The target is small ribosomal subunit protein bS16, from bacteria.

Target sequence: MAVKIRLKRIGRRHQPSYRIVVVEEAKPRGGAVVEDLGFFNPLEDRLEVDKARALEWLLRGAKPSETARSLLSRLGVMEEWHKTRTRSAGPKVQGSQVQEGSQNR

Starting minibinder sequence: PSKEEKVKEYAKEAYEIIKELAKKSKDPEDADAFRYSIELLKKYAKTRKSLIAIIILAMAQVDSSEEPNLGKEQKKLVKLLKKAKAL

Predicted starting complex, target first:
């Protein structure tokens, strides 16, 4: 099942705030929230994301929306995802059990 | 043109894009959220920082919307955001 990273509005009509969430790519209107990654308030410029979890979902093939991608890029997550994806073509890290020591940090 | 004049110019561009978003939104709550972004533009988009915040707000609202066919306007907002940040 494919998943997306998108914003979900949680604020009242005149209090715009959003969760950044991983959802199943289902019918419009109803993808279940798989994980809540963080919070964004555009007017207060508050952006708080669990970057390690976001990176992990991106590596698992989650598709960020344009807005989510922009926010994750601001936090350096998209750059880290690109480096990690291209770096996994490198030969040696894959064979080590100990690689888990830096997971999600 | 001064930075302040460019901010006003970009605010007008944002207004037209967001007006179309409100028009395309069949869900009344989505349409109202876009109209609120227009209110904020009229009241507060006099600085580069406020303009940028309001453009990002509209992009977030597009992303949270279930309305199909907003992609063209979203791309316009992305381009406009880049222009505003370059001021």
């Amino acid at each position: 099942m494919a998943v997306k990273i998108r914003l979900k509005r949680i604020g009242r009509r005149h209090q715009p705030s959003y969760r950044i969430v991983v959802v199943e790519e289902a019918k419009p209107r109803g993808g279940a929230v798989v994980e809540d990654l963080g919070f964004f308030n555009p007017l207060e410029d508050r952006l708080e994301v669990d970057k390690a979890r976001a990176l992990e979902w991106l590596l698992r093939g989650a598709k960020p929306s344009e807005t989510a991608r922009s926010l994750l890029s601001r936090l350096g997550v998209m750059e880290e995802w690109h480096k990690t994806r291209t770096r996994s073509a490198g030969p040696k890290v894959q064979g080590s059990q100990v690689q888990e020591g830096s997971q999600n940090r | 043109p001064s930075k302040e004049e460019k901010v006003k110019e970009y605010a007008k561009e944002a207004y037209e894009i967001i007006k179309e978003l409100a028009k395309k939104s069949k869900d009344p709550e989505d349409a109202d959220a876009f109209r609120y972004s227009i209110e904020l533009l009229k009241k507060y988009a006099k600085t580069r920082k406020s303009l940028i915040a309001i453009i990002i707000l509209a992009m977030a609202q597009v992303d949270s919307s279930e309305e199909p066919n907003l992609g063209k306007e979203q791309k316009k907002l992305v381009k406009l955001l880049k222009k505003a940040k370059a001021l």

All structures and binding outcomes described here are computed by a model, and none has been measured.

## Step 1: S64F

S64, on binder helix 3, rests against target K8, R9 and Y18. The predicted outcome of S64F is a large loss of binding. The variant cannot be placed on the target with confidence, which suggests that a phenyl ring is too big for this spot. The starting sequence remains the working design.

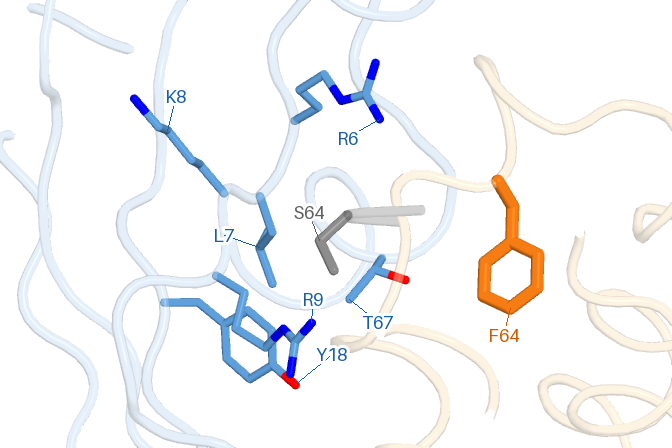
S64F overlaid on the earlier design's pose near target K8, R9 and Y18, with the old side chain gray, the new one orange and target residues blue. These views use one predicted model apiece and draw its polar contacts as dashes; the text counts only contacts that most of the models share.

## Step 2: A60E

The methyl group of A60, also on binder helix 3, lies against target Y18. Should A60E be made, recognition of the target is expected to deteriorate sharply. No reliable bound arrangement emerges, probably because glutamate brings both length and charge into a snug, largely nonpolar site. A60 stays.

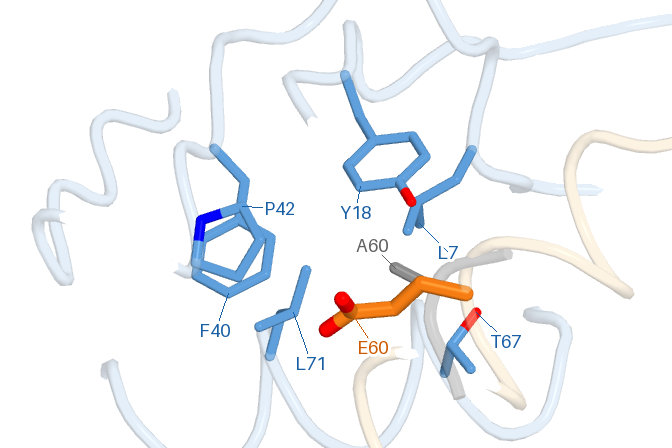
A60E among target L7, Y18, F40 and T67.

## Step 3: A60F

A60F puts an aromatic ring at the same position, facing target Y18. Versus the working design, it is predicted to bind far worse. The ring reaches target L7, Y18, F40, T67 and L71, but binder I56 loses contact with target F40, and binder Q61 loses its hydrogen bond to target Y18. The bulk seems to win contacts at its neighbours' expense, and the mutation is dropped.

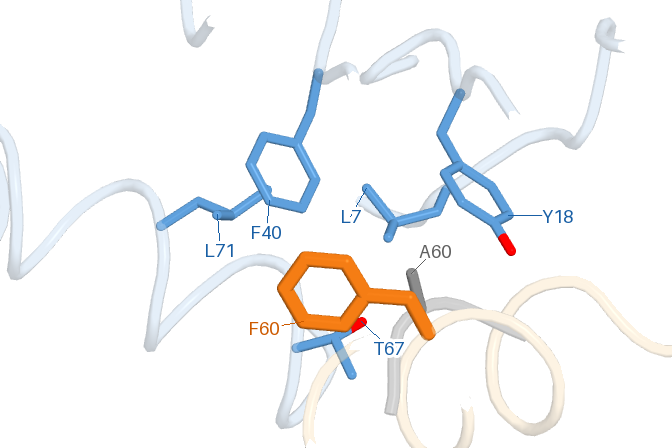
A60F with target L7, Y18, F40, T67 and L71.

## Step 4: A60Q

A60Q replaces the methyl on target Y18 with a flexible, neutral side chain. When binding is modelled, the result is a loss relative to the working design. Glutamine touches target L7, Y18, F40 and T67, while binder helix 2 gives up a salt bridge to target R13 and contacts with target P16 and L43. Making room for it may disturb the fit farther along the interface. Alanine is kept.

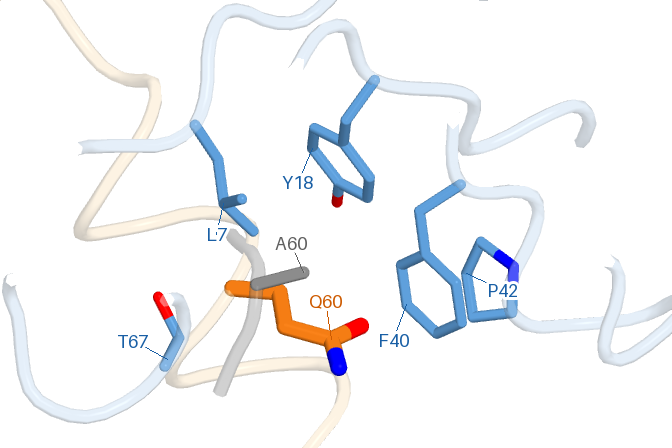
A60Q beside target L7, Y18, F40 and T67.

## Step 5: Q61D

Q61, on binder helix 3, hydrogen-bonds to target Y18. In the Q61D variant, predicted recognition of the target is better. Aspartate keeps that bond and adds a salt bridge to target R9. Binder S64 also trades its packing against target K8 and Y18 for hydrogen bonds to the backbone of target L7 and R9. The charge pair and the backbone bonds plausibly account for the gain. Q61D enters the working design.

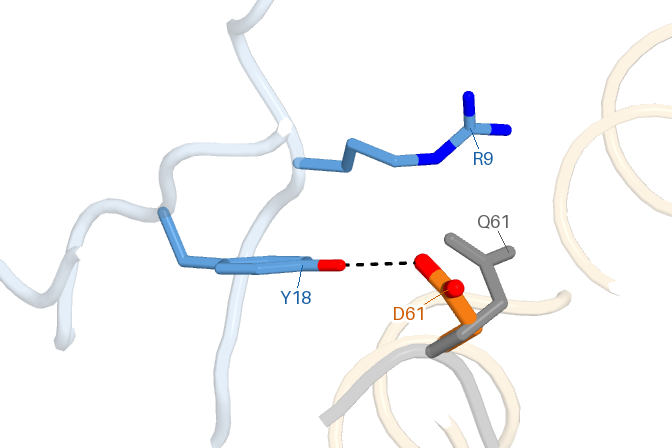
Q61D with target R9 and Y18.

## Step 6: Y36T

Y36, on binder helix 2, leans on target H14 and hydrogen-bonds to its backbone. The computed outcome of Y36T is a large loss of binding. Threonine forms a hydrogen bond to target R13 but keeps neither H14 contact, probably because it is too short to cover the surface the ring does. Y36 stays.

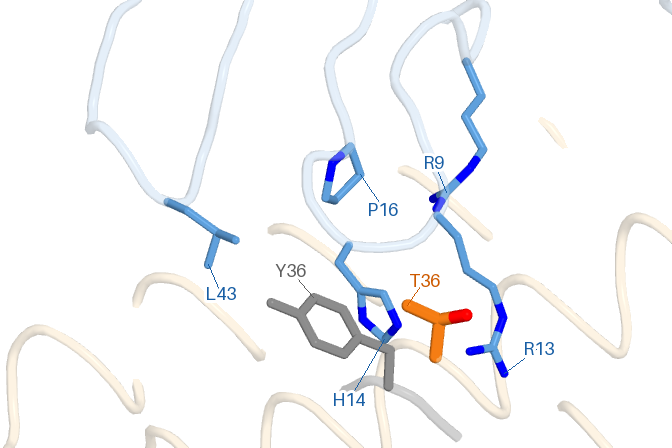
Y36T near target R13, H14 and P16.

## Step 7: S64F alongside D61

With D61 in place, binder S64 hydrogen-bonds to the backbone of target L7 and R9, and through its own backbone to target R6. Should S64F be made in this setting, recognition is predicted to deteriorate severely. Again there is no trustworthy placement on the target, so the nearby salt bridge apparently cannot offset the crowding. The mutation is discarded.

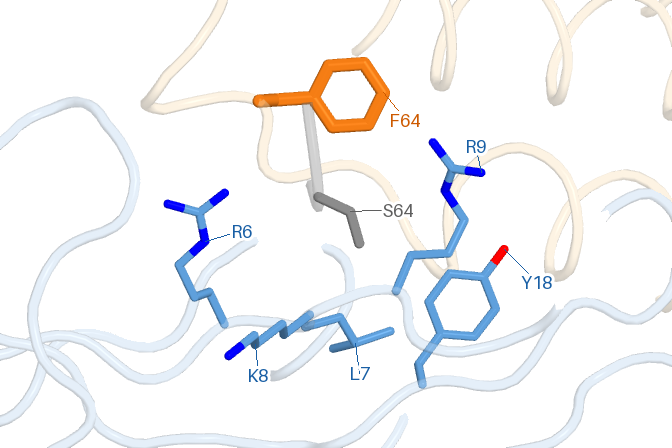
S64F overlaid on the earlier design's pose beside target R6, L7 and R9.

## Step 8: K85E

K85, on binder helix 4, only grazes target S70. Versus the working design, K85E is predicted to bind better. The glutamate has no lasting contact with the target, and hydrogen bonds from binder S64 to target R6 and from binder E66 to target R29 disappear, so the contacts do not explain the gain. One possibility is that a more negative binder suits this arginine-rich surface. K85E is carried forward with Q61D.

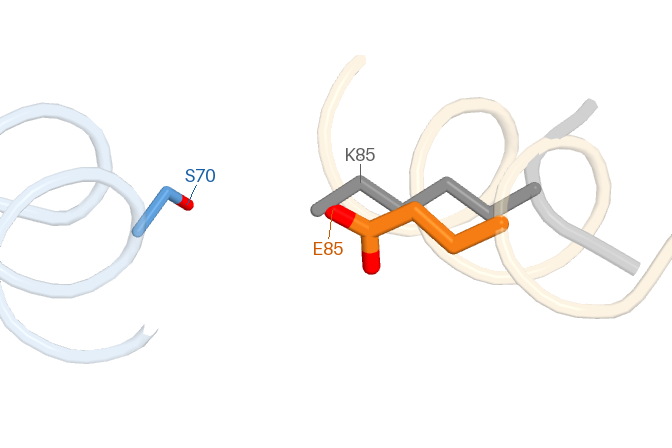
K85E and target S70.

## Step 9: A60G

A60G removes the binder methyl that sits against target Y18. Modelled binding shows a large loss relative to the working design. Glycine merely brushes target L7, Y18 and T67, and binder D63 loses its contacts with target R6. The methyl probably fills a small space, and glycine may also make helix 3 less stable. A60 is retained.

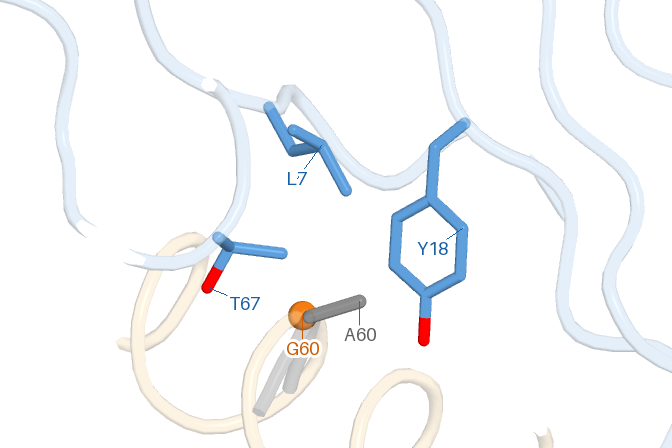
A60G with target L7, Y18 and T67.

## Step 10: Y36F

In the working design, binder Y36 now rests on target H14 without the earlier hydrogen bond. In the Y36F variant, predicted recognition is essentially intact. Phenylalanine keeps the H14 contact and also touches target P16 and L43, suggesting that the ring matters more than the hydroxyl. With no clear gain, the working design keeps tyrosine.

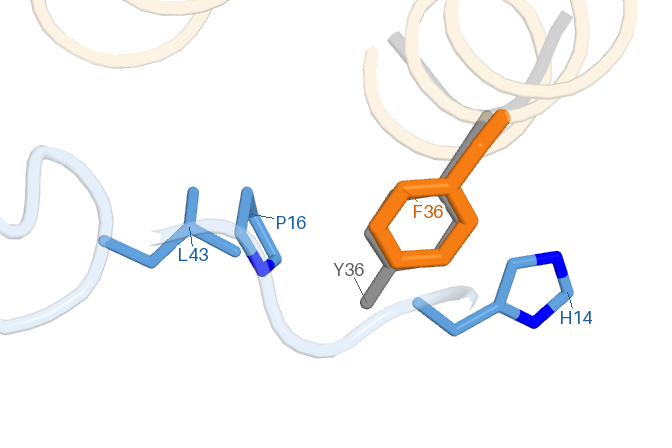
Y36F with target H14, P16 and L43.

## Step 11: D63Q

D63, on binder helix 3, lies against target R6, L7 and T67. It hydrogen-bonds to target S65, to the backbone of target L7 and, through its own backbone, to target R6. The predicted outcome of D63Q is a large loss of binding. Glutamine keeps the bonds to L7 and S65 but loses the one to R6, along with the packing against L7 and T67. Aspartate's shorter reach and its negative charge near the arginine may both matter. D63 stays.

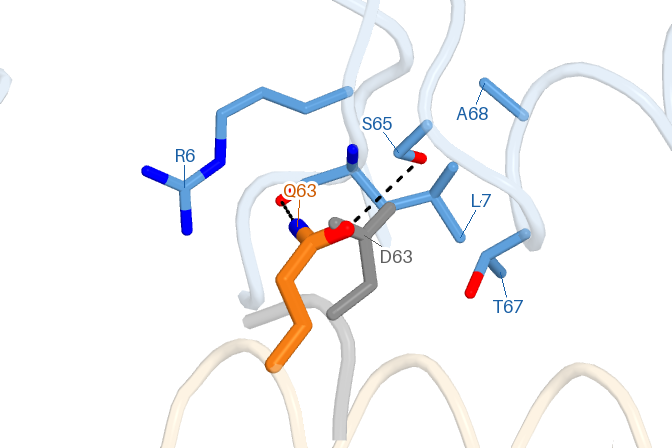
D63Q among target R6, L7, S65 and T67.

## Step 12: Y36S

Y36S swaps the binder ring on target H14 for a small polar side chain. Should it be made, recognition is expected to deteriorate greatly. Serine makes only glancing contact with target R13 and H14, so, like threonine, it seems unable to replace the ring's packing. The working design is unchanged.

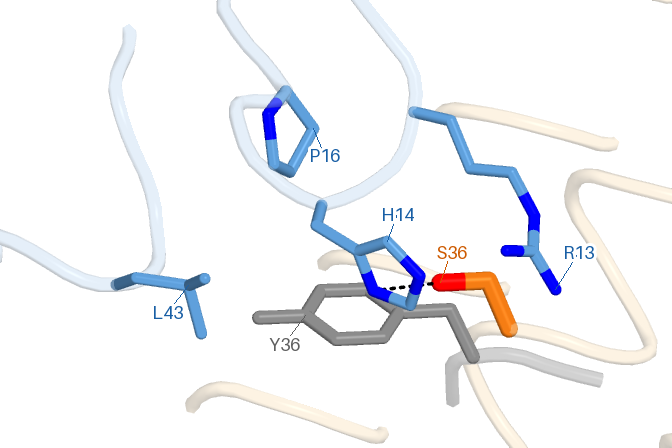
Y36S near target R13, H14, P16 and L43.

## Step 13: A60D

A60D places a short acidic side chain where binder A60 meets target Y18. Versus the working design, it is computed to bind far worse. Aspartate contacts target L7, Y18 and T67, but the binder shifts on the target. Binder D32, L40 and D61 lose, respectively, a salt bridge to target R13, contact with target L43 and a hydrogen bond to target Y18. The site probably cannot take a carboxylate without this rearrangement, and A60 stays.

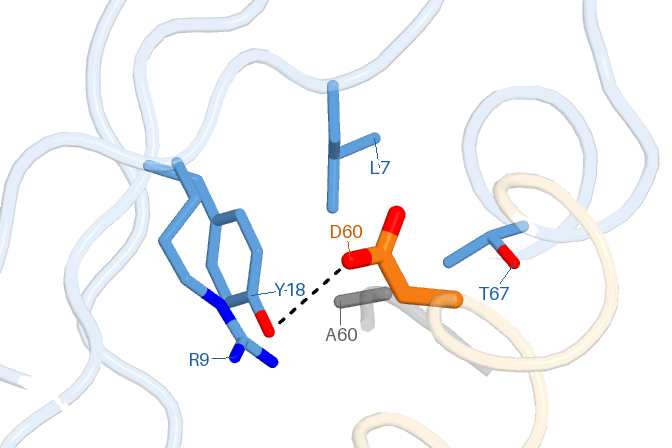
A60D with target L7, R9, Y18 and T67.

## Step 14: Y36M

Y36M exchanges the binder ring against target H14 for a flexible hydrophobic chain. When binding is modelled, the result is a large loss relative to the working design. Methionine still lies against target R13 and H14, so the contacts alone do not explain the drop. A flat aromatic face may suit the histidine better. Y36 is kept.

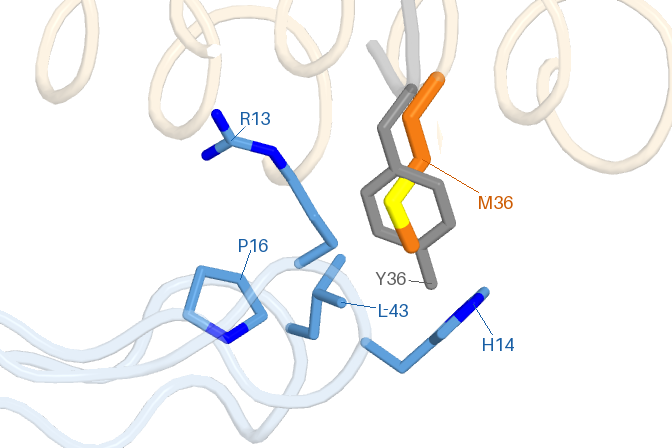
Y36M beside target R13, H14, P16 and L43.

## Step 15: S64N

Binder S64 hydrogen-bonds to the backbone of target L7 and R9. In the S64N variant, predicted recognition is much poorer. Asparagine keeps the R9 bond but not the L7 bond, and binder Q74 loses its hydrogen bond to target T67. New salt bridges from binder D27 and D30 to target R29 do not compensate. Even a modest increase in size appears to spoil the fit, so serine stays.

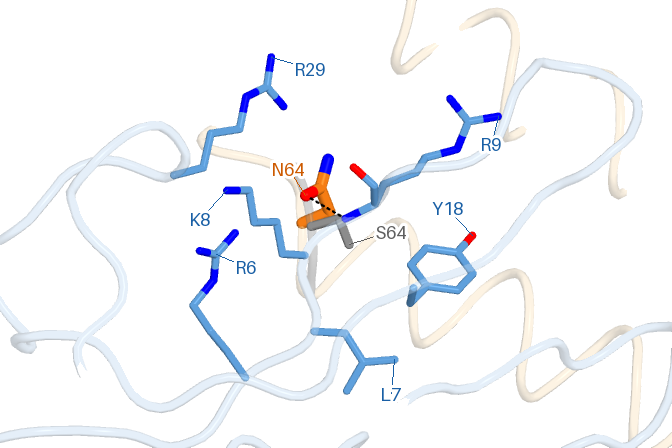
S64N near target L7, R9 and R29.

## Step 16: E29S

E29, on binder helix 2, scarcely reaches target R9. The predicted outcome of E29S is no real change in binding. Serine makes no consistent contact with the target, and the glutamate was probably contributing little. The mutation is not carried forward.

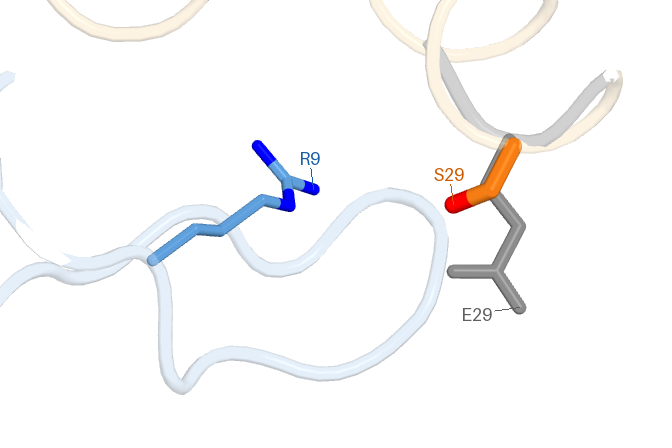
E29S and target R9.

## Step 17: L57R

L57, on binder helix 3, nestles against target P16, Y18 and P42. Should L57R be made, recognition is predicted to fall steeply. Arginine still touches both prolines and hydrogen-bonds to the backbone of target R13, but it loses the Y18 contact. A positive charge likely suits neither this hydrophobic patch nor its basic surroundings. L57 is retained.

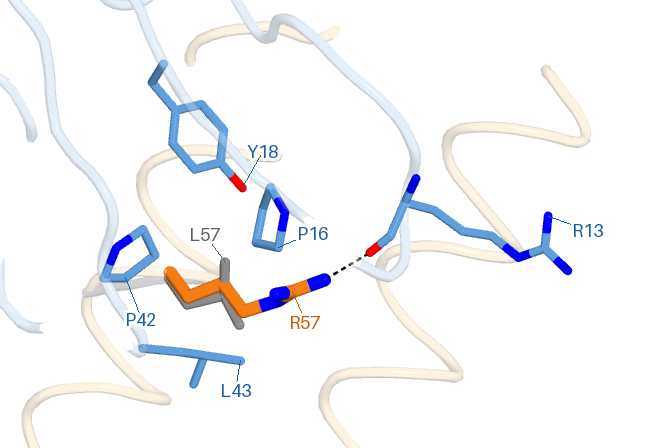
L57R among target R13, P16, Y18 and P42.

## Step 18: D30F

D30, on binder helix 2, forms a salt bridge with target R9 in the starting design but has no stable target contact in the working design. Versus the working design, D30F is predicted to bind better. The ring lies against target R9, while binder S64 regains its backbone hydrogen bond to target R6 and binder E66 settles against that same arginine. Aromatic rings often pack well on arginine, so F30 probably puts an idle position to use. D30F joins the working design.

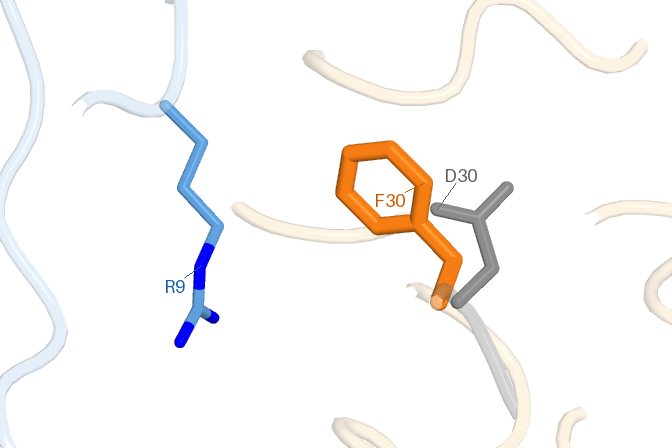
D30F and target R9.

## The best design

The best design of the series is Q61D+K85E+D30F. It is predicted to bind far better than the start, and its interface is modelled with confidence.

Final sequence: PSKEEKVKEYAKEAYEIIKELAKKSKDPEFADAFRYSIELLKKYAKTRKSLIAIIILAMADVDSSEEPNLGKEQKKLVKLLKKAEAL

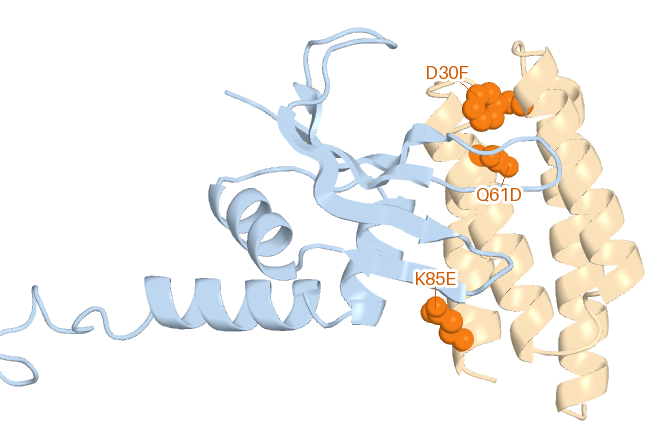
The whole final complex, with the target pale blue, the binder pale orange and the side chains of Q61D+K85E+D30F as orange spheres.

## What this target wants from a binder

The predictions favor a closely fitted helix 3 at the centre of the interface. Binder position 57 suits a hydrophobic leucine against target P16, Y18 and P42. Position 60 needs alanine against target Y18, since smaller, larger and charged replacements all fare worse. Position 64 suits serine, which is small enough to hydrogen-bond to the target backbone at both L7 and R9. Aspartate is preferred over glutamine at binder position 61, where it pairs with target R9, and at position 63, among target R6, L7, S65 and T67.

On binder helix 2, the predictions favor aromatic rings: phenylalanine at position 30 against target R9, and tyrosine or phenylalanine at position 36 against target H14. At the margins, binder position 29 accepts glutamate or serine, and position 85 does better with glutamate than lysine, possibly through overall charge.

In the binder, the predictions argue against bulk at 60 or 64, glycine or an acid at 60, arginine at 57 and removal of the ring at 36. Extra contacts are a poor guide on their own, because a side chain that touches more of the target can still disrupt the fit of its neighbours.